# Fitting a nanobody to a STAS domain

How do you cover a patch of protein that is part grease and part polar? On this target, the sulfate transporter/antisigma-factor antagonist STAS from Planctomycetaceae, hydrophobic helical side chains sit beside an aspartate, a glutamine and a loop rich in hydrogen-bonding groups. A binder has to bury the former without stranding the latter.

The target: MIQTSYETEVEADTIVVGFREISRFYCDGLGQELQAELEREEFARCKHILVDCEQLHYANSQFVEVLLRLSRLCEEKEGRFALCCLQDFLQQVFQVTRLESRWPVYASRDAALTELNGS

The starting nanobody: QVQLQESGGGLVQAGESLRLSCAASGGTSSIVLMGWFRQAPGKEREFVASIIVSDGTTYAMDFVKGRFTISRDNSKNTLYLQMNSLKPEDTAVYYCAAVVVVSPDDLNSFRVYWGQGTQVTVSS

Structure prediction before any mutation:
């Protein structure tokens, strides 16, 4: 099990994915690796995914491919997908690439979890 | 395809100024956002300032606000960072970054290009 690029934790029905090392954004296969991790039985009851971006200073299109993959996982479980805590540069990347309208983005992790786990 | 070359770094004394340049070449018409990052020894690369190409809107982090000014010469495809009132804490390798959209119809398909970096050393 390799946890060098991300960490996962469970908060009620939501899997929270946080990235730990920025250099892994240039590595192929991260999305497939993360998807396989989240399909393990310990995550079977969770249908929502939150990507916590607090430690992400920049990203490339491989990051978007990861987000698309996770979004599809949520759709398959009839769950919700969101991001939180975009840092200043990445917010601007989302703005100029129009990703800000594609998925909900929350200012804080707590705000995101309240919305995702509420009904 | 986009290539970025930084220049203008060097050794200066605290309180002095430097102007960094970043010349962009290649497919520069697809650049939508440019910025400066810096990396001090033993630290993570950190965002400093940026400019949106389409309208010239700029942003700078609070730790450099009022001292550093980002600008761009559209005719030369050159990004600048004017650094005034330099402090020893500003010592770092400064990197130019450019965000390039591959297709105007698919803005999610973007890439970030980096320069090689230019060293700024501020002695007290």
């Amino acid at each position: 099990m390799i946890q060098t690029s991300y960490e996962t934790e469970v908060e009620a029905d939501t899997i929270v994915v946080g990235f730990r090392e920025i250099s892994r954004f240039y590595c192929d296969g991260l999305g497939q690796e993360l998807q396989a991790e989240l399909e393990r039985e310990e995550f079977a009851r969770c249908k929502h995914i939150l990507v916590d971006c607090e430690q992400l200073h920049y990203a490339n299109s491989q990051f978007v491919e990861v987000l698309l993959r996770l979004s599809r996982l949520c759709e398959e479980k009839e769950g919700r997908f969101a991001l939180c805590c975009l840092q200043d540069f990445l917010q601007q990347v989302f703005q100029v690439t129009r990703l800000e309208s594609r998925w909900p983005v929350y200012a804080s992790r707590d705000a995101a979890l309240t919305e995702l786990n509420g009904s | 395809q986009v290539q970025l070359q930084e220049s203008g770094g060097g050794l200066v004394q605290a309180g002095e100024s430097l102007r960094l340049s970043c010349a962009a070449s290649g497919g520069t018409s697809s650049i939508v956002l440019m910025g400066w990052f810096r990396q001090a020894p033993g630290k993570e690369r950190e965002f400093v300032a940026s400019i949106i190409v389409s309208d010239g809107t700029t942003y700078a982090m609070d730790f450099v606000k009022g001292r550093f000014t980002i600008s761009r010469d559209n005719s030369k495809n050159t990004l600048y960072l004017q650094m005034n009132s330099l402090k020893p804490e500003d010592t770092a390798v400064y990197y130019c970054a450019a965000v390039v959209v591959v297709s105007p119809d698919d803005l999610n398909s973007f890439r970030v290009y980096w320069g090689q970096g230019t060293q700024v050393t501020v002695s007290s």

Numbering runs sequentially along each chain, without an antibody scheme. All structures and binding effects here are computed, coming from a prediction model's score for the interface and not from experiment. Each variant is built on the current lead, initially the starting nanobody, and only a superior variant replaces it.

## L33H, N108W and V112Y

Can three aromatic rings go in at once? In CDR1, the binder's Leu33 lies against target Phe89, Gln92, Val93 and Val96. In CDR3, Asn108 grazes target Ser61 and Val64, and Val112 grazes target Ala59.

The variant is far inferior by the score, and the model cannot place it confidently. A polar histidine may suit that greasy patch poorly, but any of the three could be responsible.

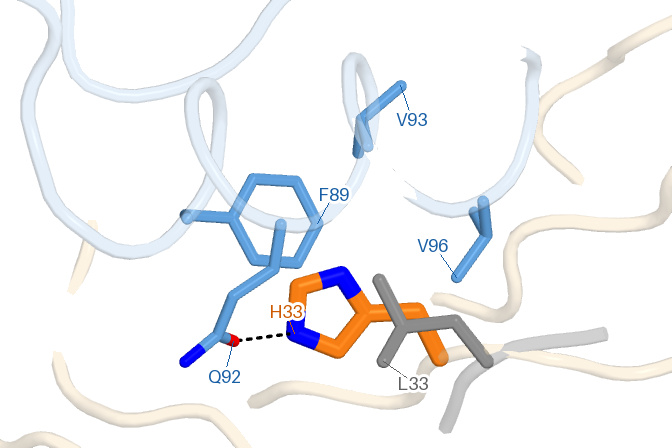
L33H beside target Phe89, Gln92, Val93 and Val96, with the old side chain gray, the new one orange and target residues blue. Dashes in these pictures mark polar contacts in a single prediction; the description keeps to bonds found in a majority of the models.

## S50T

The binder's Ser50, in CDR2, hydrogen-bonds to target Gln92. What does an extra methyl group do?

The score hardly moves. Thr50 trades the hydrogen bond for contact with target Phe89 and Gln92, while binder Leu33 loses Phe89. These changes may simply cancel.

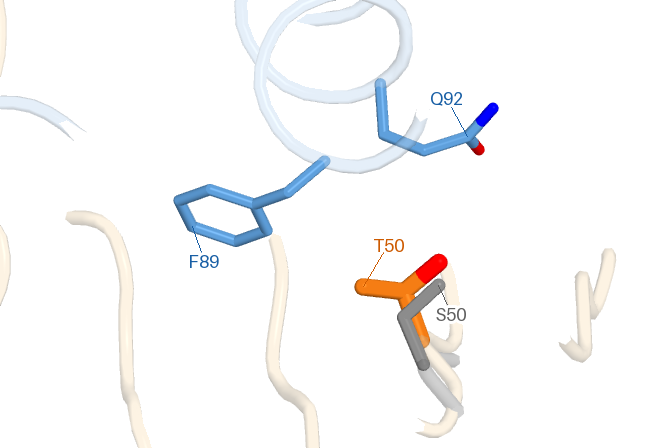
S50T with target Phe89 and Gln92.

## F110Y

In CDR3, the binder's Phe110 touches target Asn60, Val64, Val93 and Thr97, and its backbone hydrogen-bonds to that of Ser61. Does adding a hydroxyl matter?

By the score, the two are level. Tyr110 keeps those neighbors and adds hydrogen bonds to the backbone of target Ala59 and Asn60, perhaps only repaying the cost of taking its hydroxyl out of water.

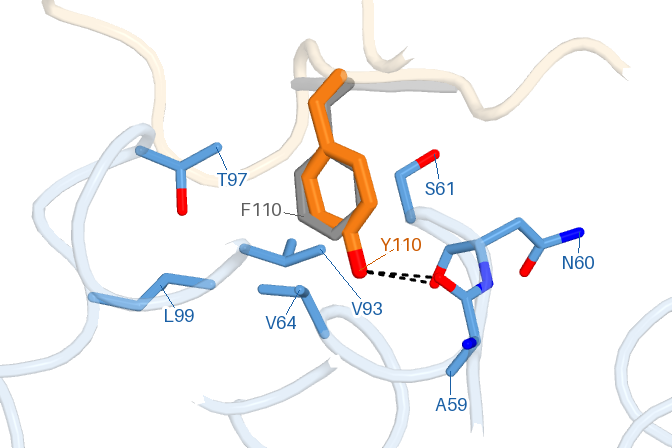
F110Y among target Ala59, Asn60, Ser61, Val64, Val93 and Thr97.

## S50L, F110I and V112P

What if the binder's Ser50 (bonded to target Gln92), Phe110 (against Val64 and its neighbors) and Val112 (just reaching Ala59) all take new aliphatic side chains?

The result is far inferior, with no reliable predicted complex. Proline could distort CDR3, or leucine could crowd position 50; the variant cannot separate these effects.

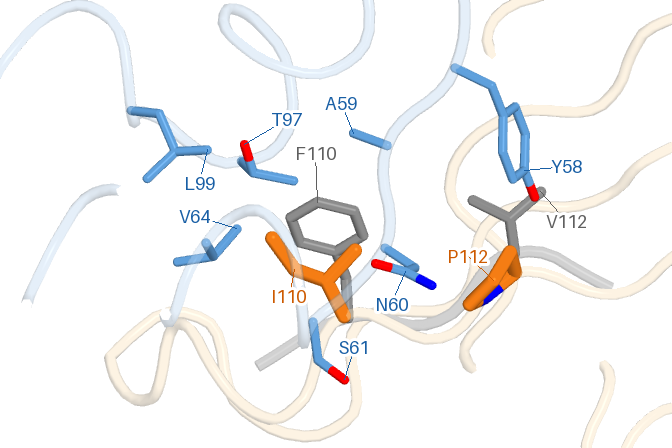
F110I and V112P near target Tyr58, Ala59, Asn60, Ser61, Val64 and Thr97.

## L33I

Does branching matter where the binder's Leu33 meets target Phe89, Gln92, Val93 and Val96?

The score is essentially unchanged. Ile33 keeps all but Phe89, and binder Val99 picks up target Val93. A similarly sized hydrocarbon seems to serve equally well.

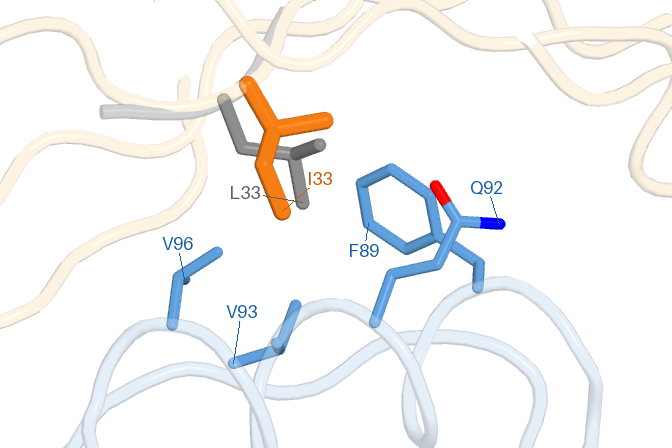
L33I against target Phe89, Gln92, Val93 and Val96.

## V32R, S50F and I52A

The binder's Val32 in CDR1 and Ile52 in CDR2 both touch target Val96, while Ser50 bonds to Gln92. What happens with a charge, a ring and a shortened side chain here?

This variant scores as far inferior and has no trustworthy docked position. Stripping hydrophobic cover from Val96 is one plausible cause, and bulk at position 50 is another.

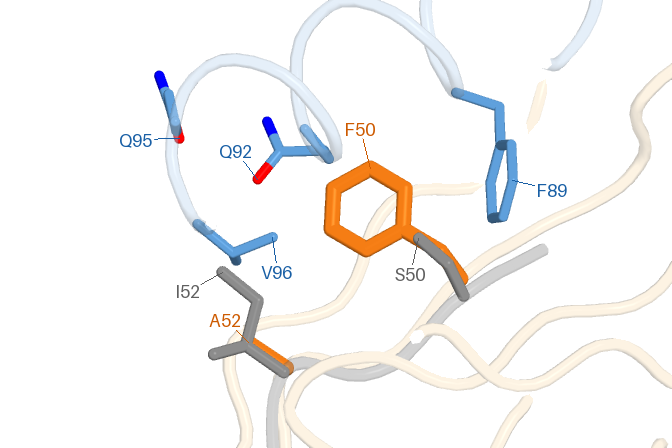
S50F and I52A near target Phe89, Gln92, Gln95 and Val96.

## N108D

The binder's Asn108 only brushes target Ser61 and Val64. How does an acid fare there?

It is a tie by the score. Asp108 forms a hydrogen bond to target Ser61 involving the backbone, while binder Leu107 loses touch with target Arg98. Position 108 appears peripheral.

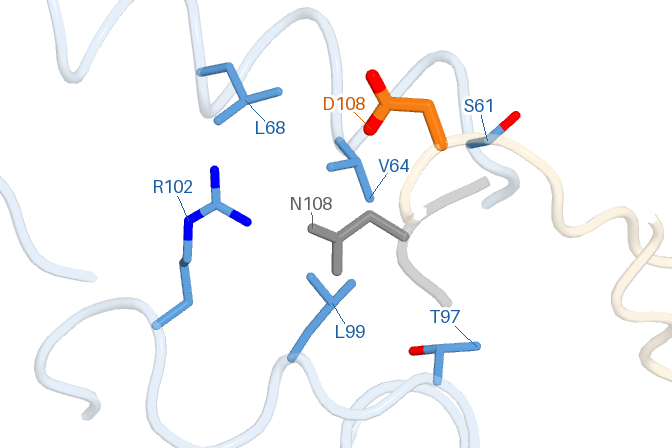
N108D near target Ser61, Val64, Leu68 and Arg102.

## L33S

Can a small polar residue stand in for the binder's Leu33 against target Phe89, Gln92, Val93 and Val96?

This single mutation is far inferior by the score, and the model finds no convincing complex. Since isoleucine is tolerated, the likely requirement is enough hydrocarbon to cover this patch.

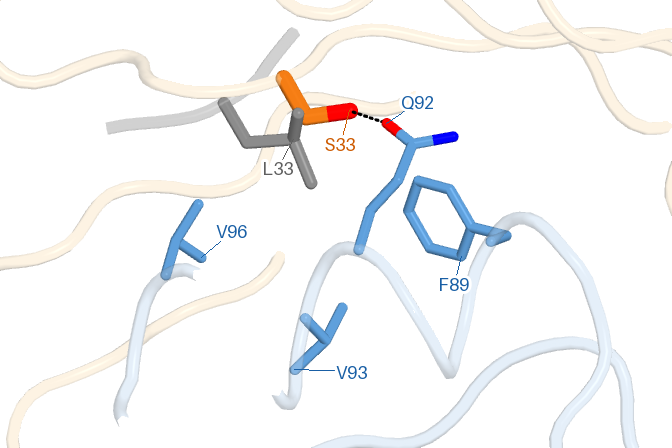
L33S facing target Phe89, Gln92, Val93 and Val96.

## V112F

The binder's Val112 scarcely reaches target Ala59. What does a larger hydrophobe do?

The variant is superior by the score and becomes the current lead. Phe112 contacts target Ala59, Asn60 and Val93, with a backbone hydrogen bond involving Ser61, probably filling space that valine leaves empty.

Other contacts shift too. Binder Arg45 reaches target Tyr58, binder Leu107 swaps target Arg98 for Leu68, and binder Phe110 exchanges target Asn60 and Val93 for Leu99.

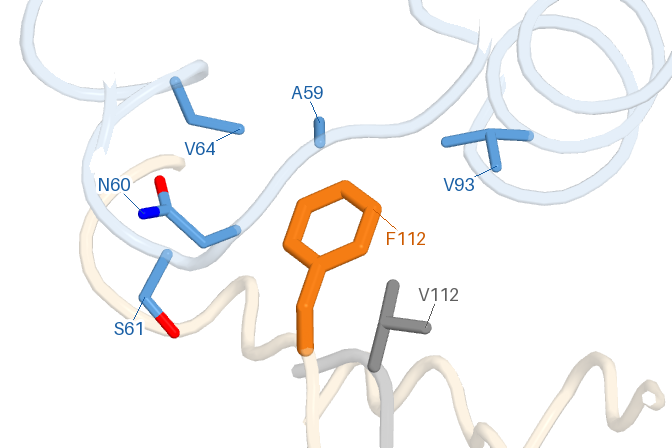
V112F with target Ala59, Asn60, Ser61, Val64 and Val93.

## R111D

Next door in CDR3, the binder's Arg111 makes only glancing contact with target Ser61. Does reversing its charge register?

By the score it is superior, so Asp111 joins Phe112 in the current lead. Yet the aspartate also just skims Ser61, and its own contacts do not explain the gain.

The interface may be settling differently. Binder Tyr59 regains its hydrogen bond to target Asp88, and binder Phe110 regains target Asn60, while contacts from binder Phe37 and Arg45 to target Tyr58, and from binder Leu107 to target Leu68, disappear.

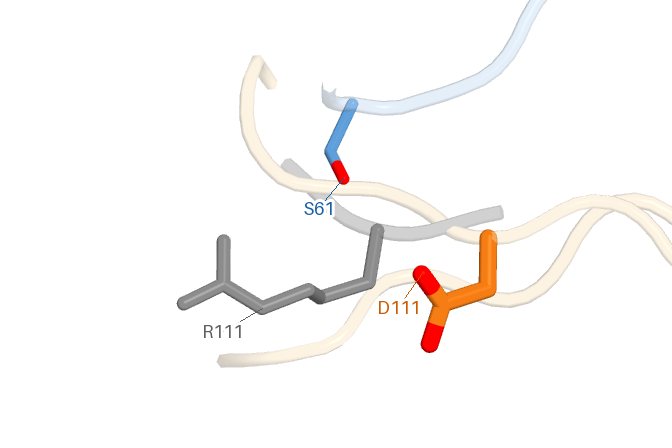
R111D beside target Ser61.

## S50R, I52F and F112M

In the current lead, binder Ser50 touches target Phe89 and bonds to Gln92, binder Ile52 meets target Val96, and binder Phe112 now rests on target Tyr58 and Phe89. How do two enlargements and a flexible methionine compare?

They are inferior by the score. Arg50 still bonds to target Gln92, Phe52 adds target Gln95, and Met112 keeps the ring's partners. However, binder Leu33 loses target Val93 and binder Val99 loses target Phe89, suggesting that added bulk loosens the central packing.

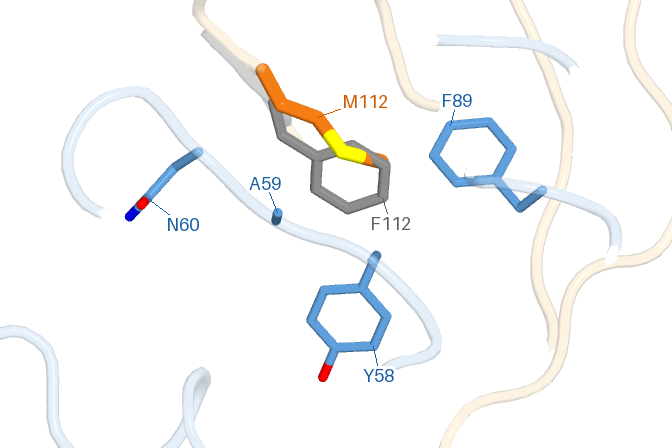
F112M near target Tyr58, Ala59, Asn60 and Phe89.

## V99L

The binder's Val99, early in CDR3, sits against target Phe89. What difference does one more carbon make?

A large one: the variant is far inferior by the score. Leu99 of the binder contacts target Val93 instead, as does binder Phe112, while binder Phe110 loses target Asn60 and Val93. The longer side chain probably displaces its neighbors in a tight space.

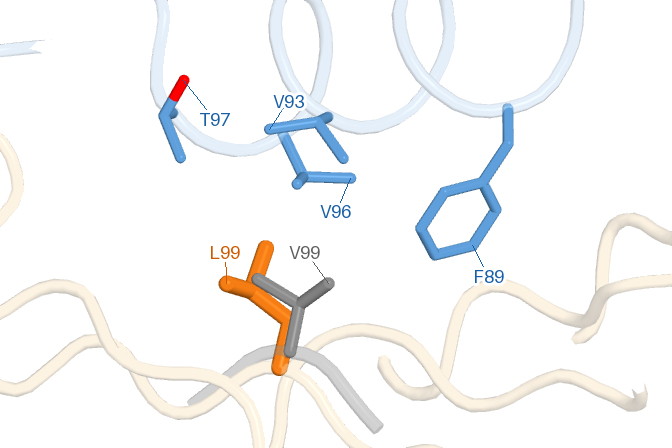
Binder mutation V99L near target Phe89, Val93, Val96 and Thr97.

## Y59L, F110I and F112L

Binder Tyr59, in CDR2, hydrogen-bonds to target Asp88 and touches Gln92. Binder Phe110 spans target Asn60, Ser61, Val64, Val93, Thr97 and Leu99, and binder Phe112 meets target Tyr58 and Phe89. What if all three rings become aliphatic?

The trio is superior by the score and is carried into the current lead. Leu59 stays against target Asp88 and Gln92 without the hydrogen bond. Ile110 covers target Val64, Thr97 and Leu99, and Leu112 lies along target Tyr58, Ala59 and Asn60.

Binder Phe37, Val101 and Leu107 also gain target Tyr58, Thr97 and Leu68, respectively. Smaller side chains may let CDR3 seat more closely, though no single mutation can take the credit.

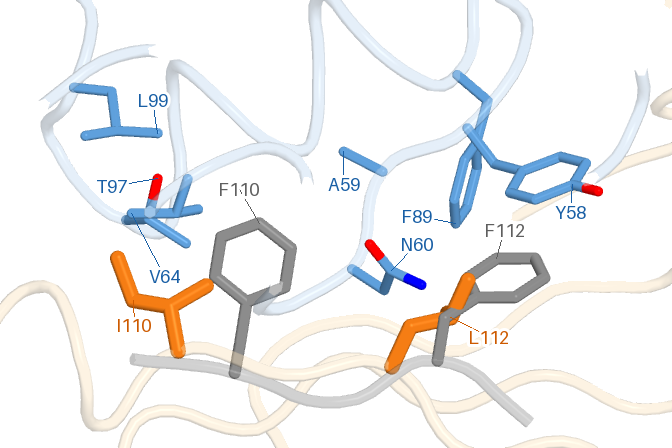
F110I and F112L among target Tyr58, Ala59, Asn60, Val64, Phe89, Thr97 and Leu99.

## S50L, L107W and D111Q

Binder Leu107 now nestles among target Leu68, Leu99, Arg102 and Trp103. Binder Asp111 hydrogen-bonds to the side chain and backbone of target Ser61, and binder Ser50 still meets target Phe89 and Gln92. Can all three grow?

The score puts this variant down as far inferior. Leu50 keeps its neighbors but cannot bond to Gln92. Trp107 gains target Arg98 but loses Leu68 and Trp103, and Gln111 hardly reaches Ser61. Each loss could contribute.

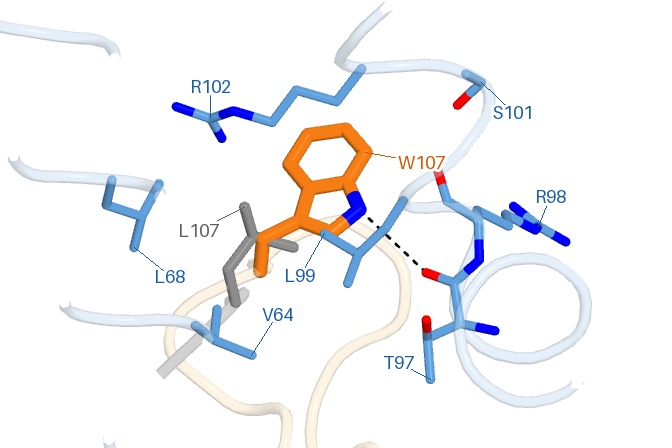
L107W near target Leu68, Arg98, Leu99 and Arg102.

## D111E

With the binder's Asp111 bonded to target Ser61, what does the same charge on a longer arm do?

Glutamate is inferior by the score. It holds no steady target contact, although binder Ile110 gains a backbone hydrogen bond to Ser61. Negative charge alone seems insufficient; aspartate's shorter reach probably matters.

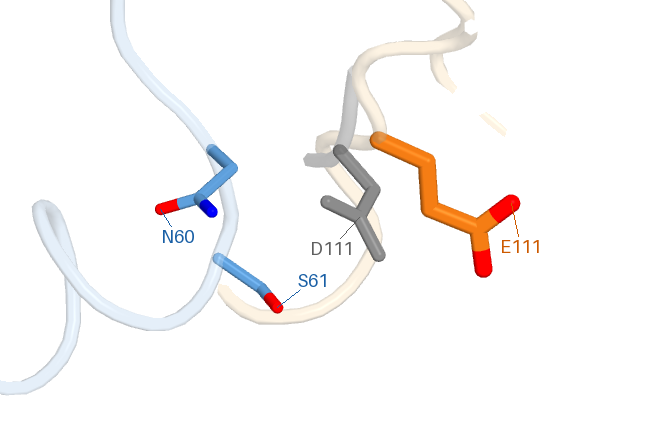
D111E near target Asn60 and Ser61.

## L33I, S50P and L107I

Binder Leu33 covers the target's Phe89 patch, binder Ser50 bonds to target Gln92, and binder Leu107 fits among target Leu68, Leu99, Arg102 and Trp103. How do two isomer swaps and a proline fare?

They prove far inferior by the score, leaving the binding arrangement uncertain. L33I alone is neutral in the starting design, so suspicion falls on proline disrupting the strand at position 50, or on L107I.

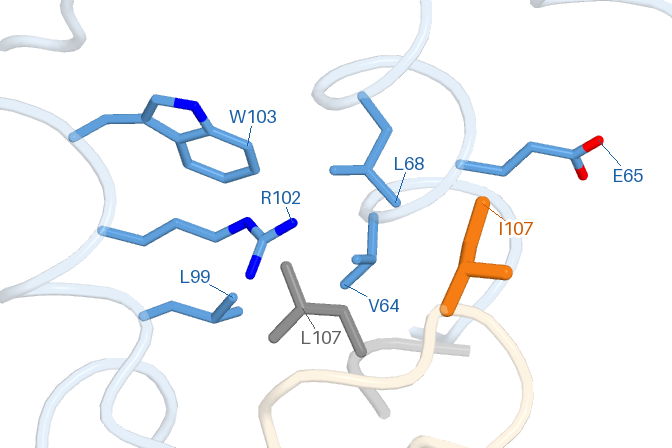
L107I near target Val64, Leu68, Leu99, Arg102 and Trp103.

## What this target wants

The best design carries Y59L, F110I, R111D and V112L, the last by way of phenylalanine. It is far superior to the start by the score, with a confidently predicted interface.

Its sequence: QVQLQESGGGLVQAGESLRLSCAASGGTSSIVLMGWFRQAPGKEREFVASIIVSDGTTLAMDFVKGRFTISRDNSKNTLYLQMNSLKPEDTAVYYCAAVVVVSPDDLNSIDLYWGQGTQVTVSS

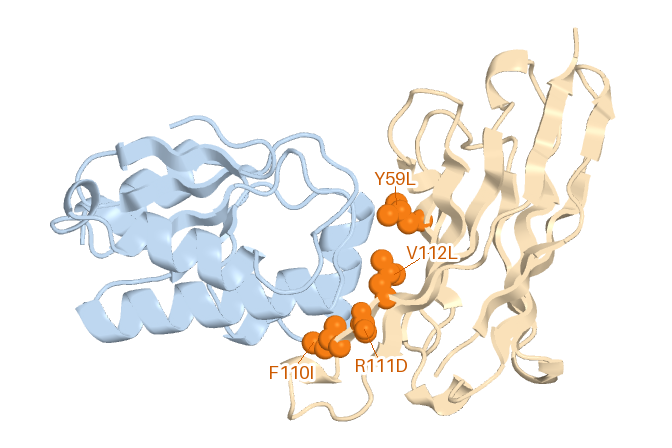
The final complex, with the target pale blue, the binder pale orange and side chains that differ from the start as orange spheres.

The predictions favor closely fitted hydrophobic cover over target Phe89, Val93 and Val96. That means leucine or isoleucine at binder position 33 and valine at 99, flanked by Val32 and Ile52. Binder framework residues Phe37, Phe47, Met61 and Trp114 extend the contact across target Tyr58, Asp88 and Phe89.

Along CDR3, the predictions favor aliphatic side chains: binder Leu107 by target Leu68 and Trp103, binder Ile110 over target Val64, Thr97 and Leu99, and a hydrophobe larger than valine at 112 along the target's Tyr58 loop. Short polar residues suit the polar spots, with aspartate at 111 for target Ser61 and serine or threonine at 50 for target Gln92. Leucine at binder position 59 shows that a hydrogen bond from there to target Asp88 is dispensable.

The predictions argue against serine at binder position 33 and against lengthening Val99 or Asp111. Bulky residues or proline at 50 also look risky, although they appear only alongside other mutations.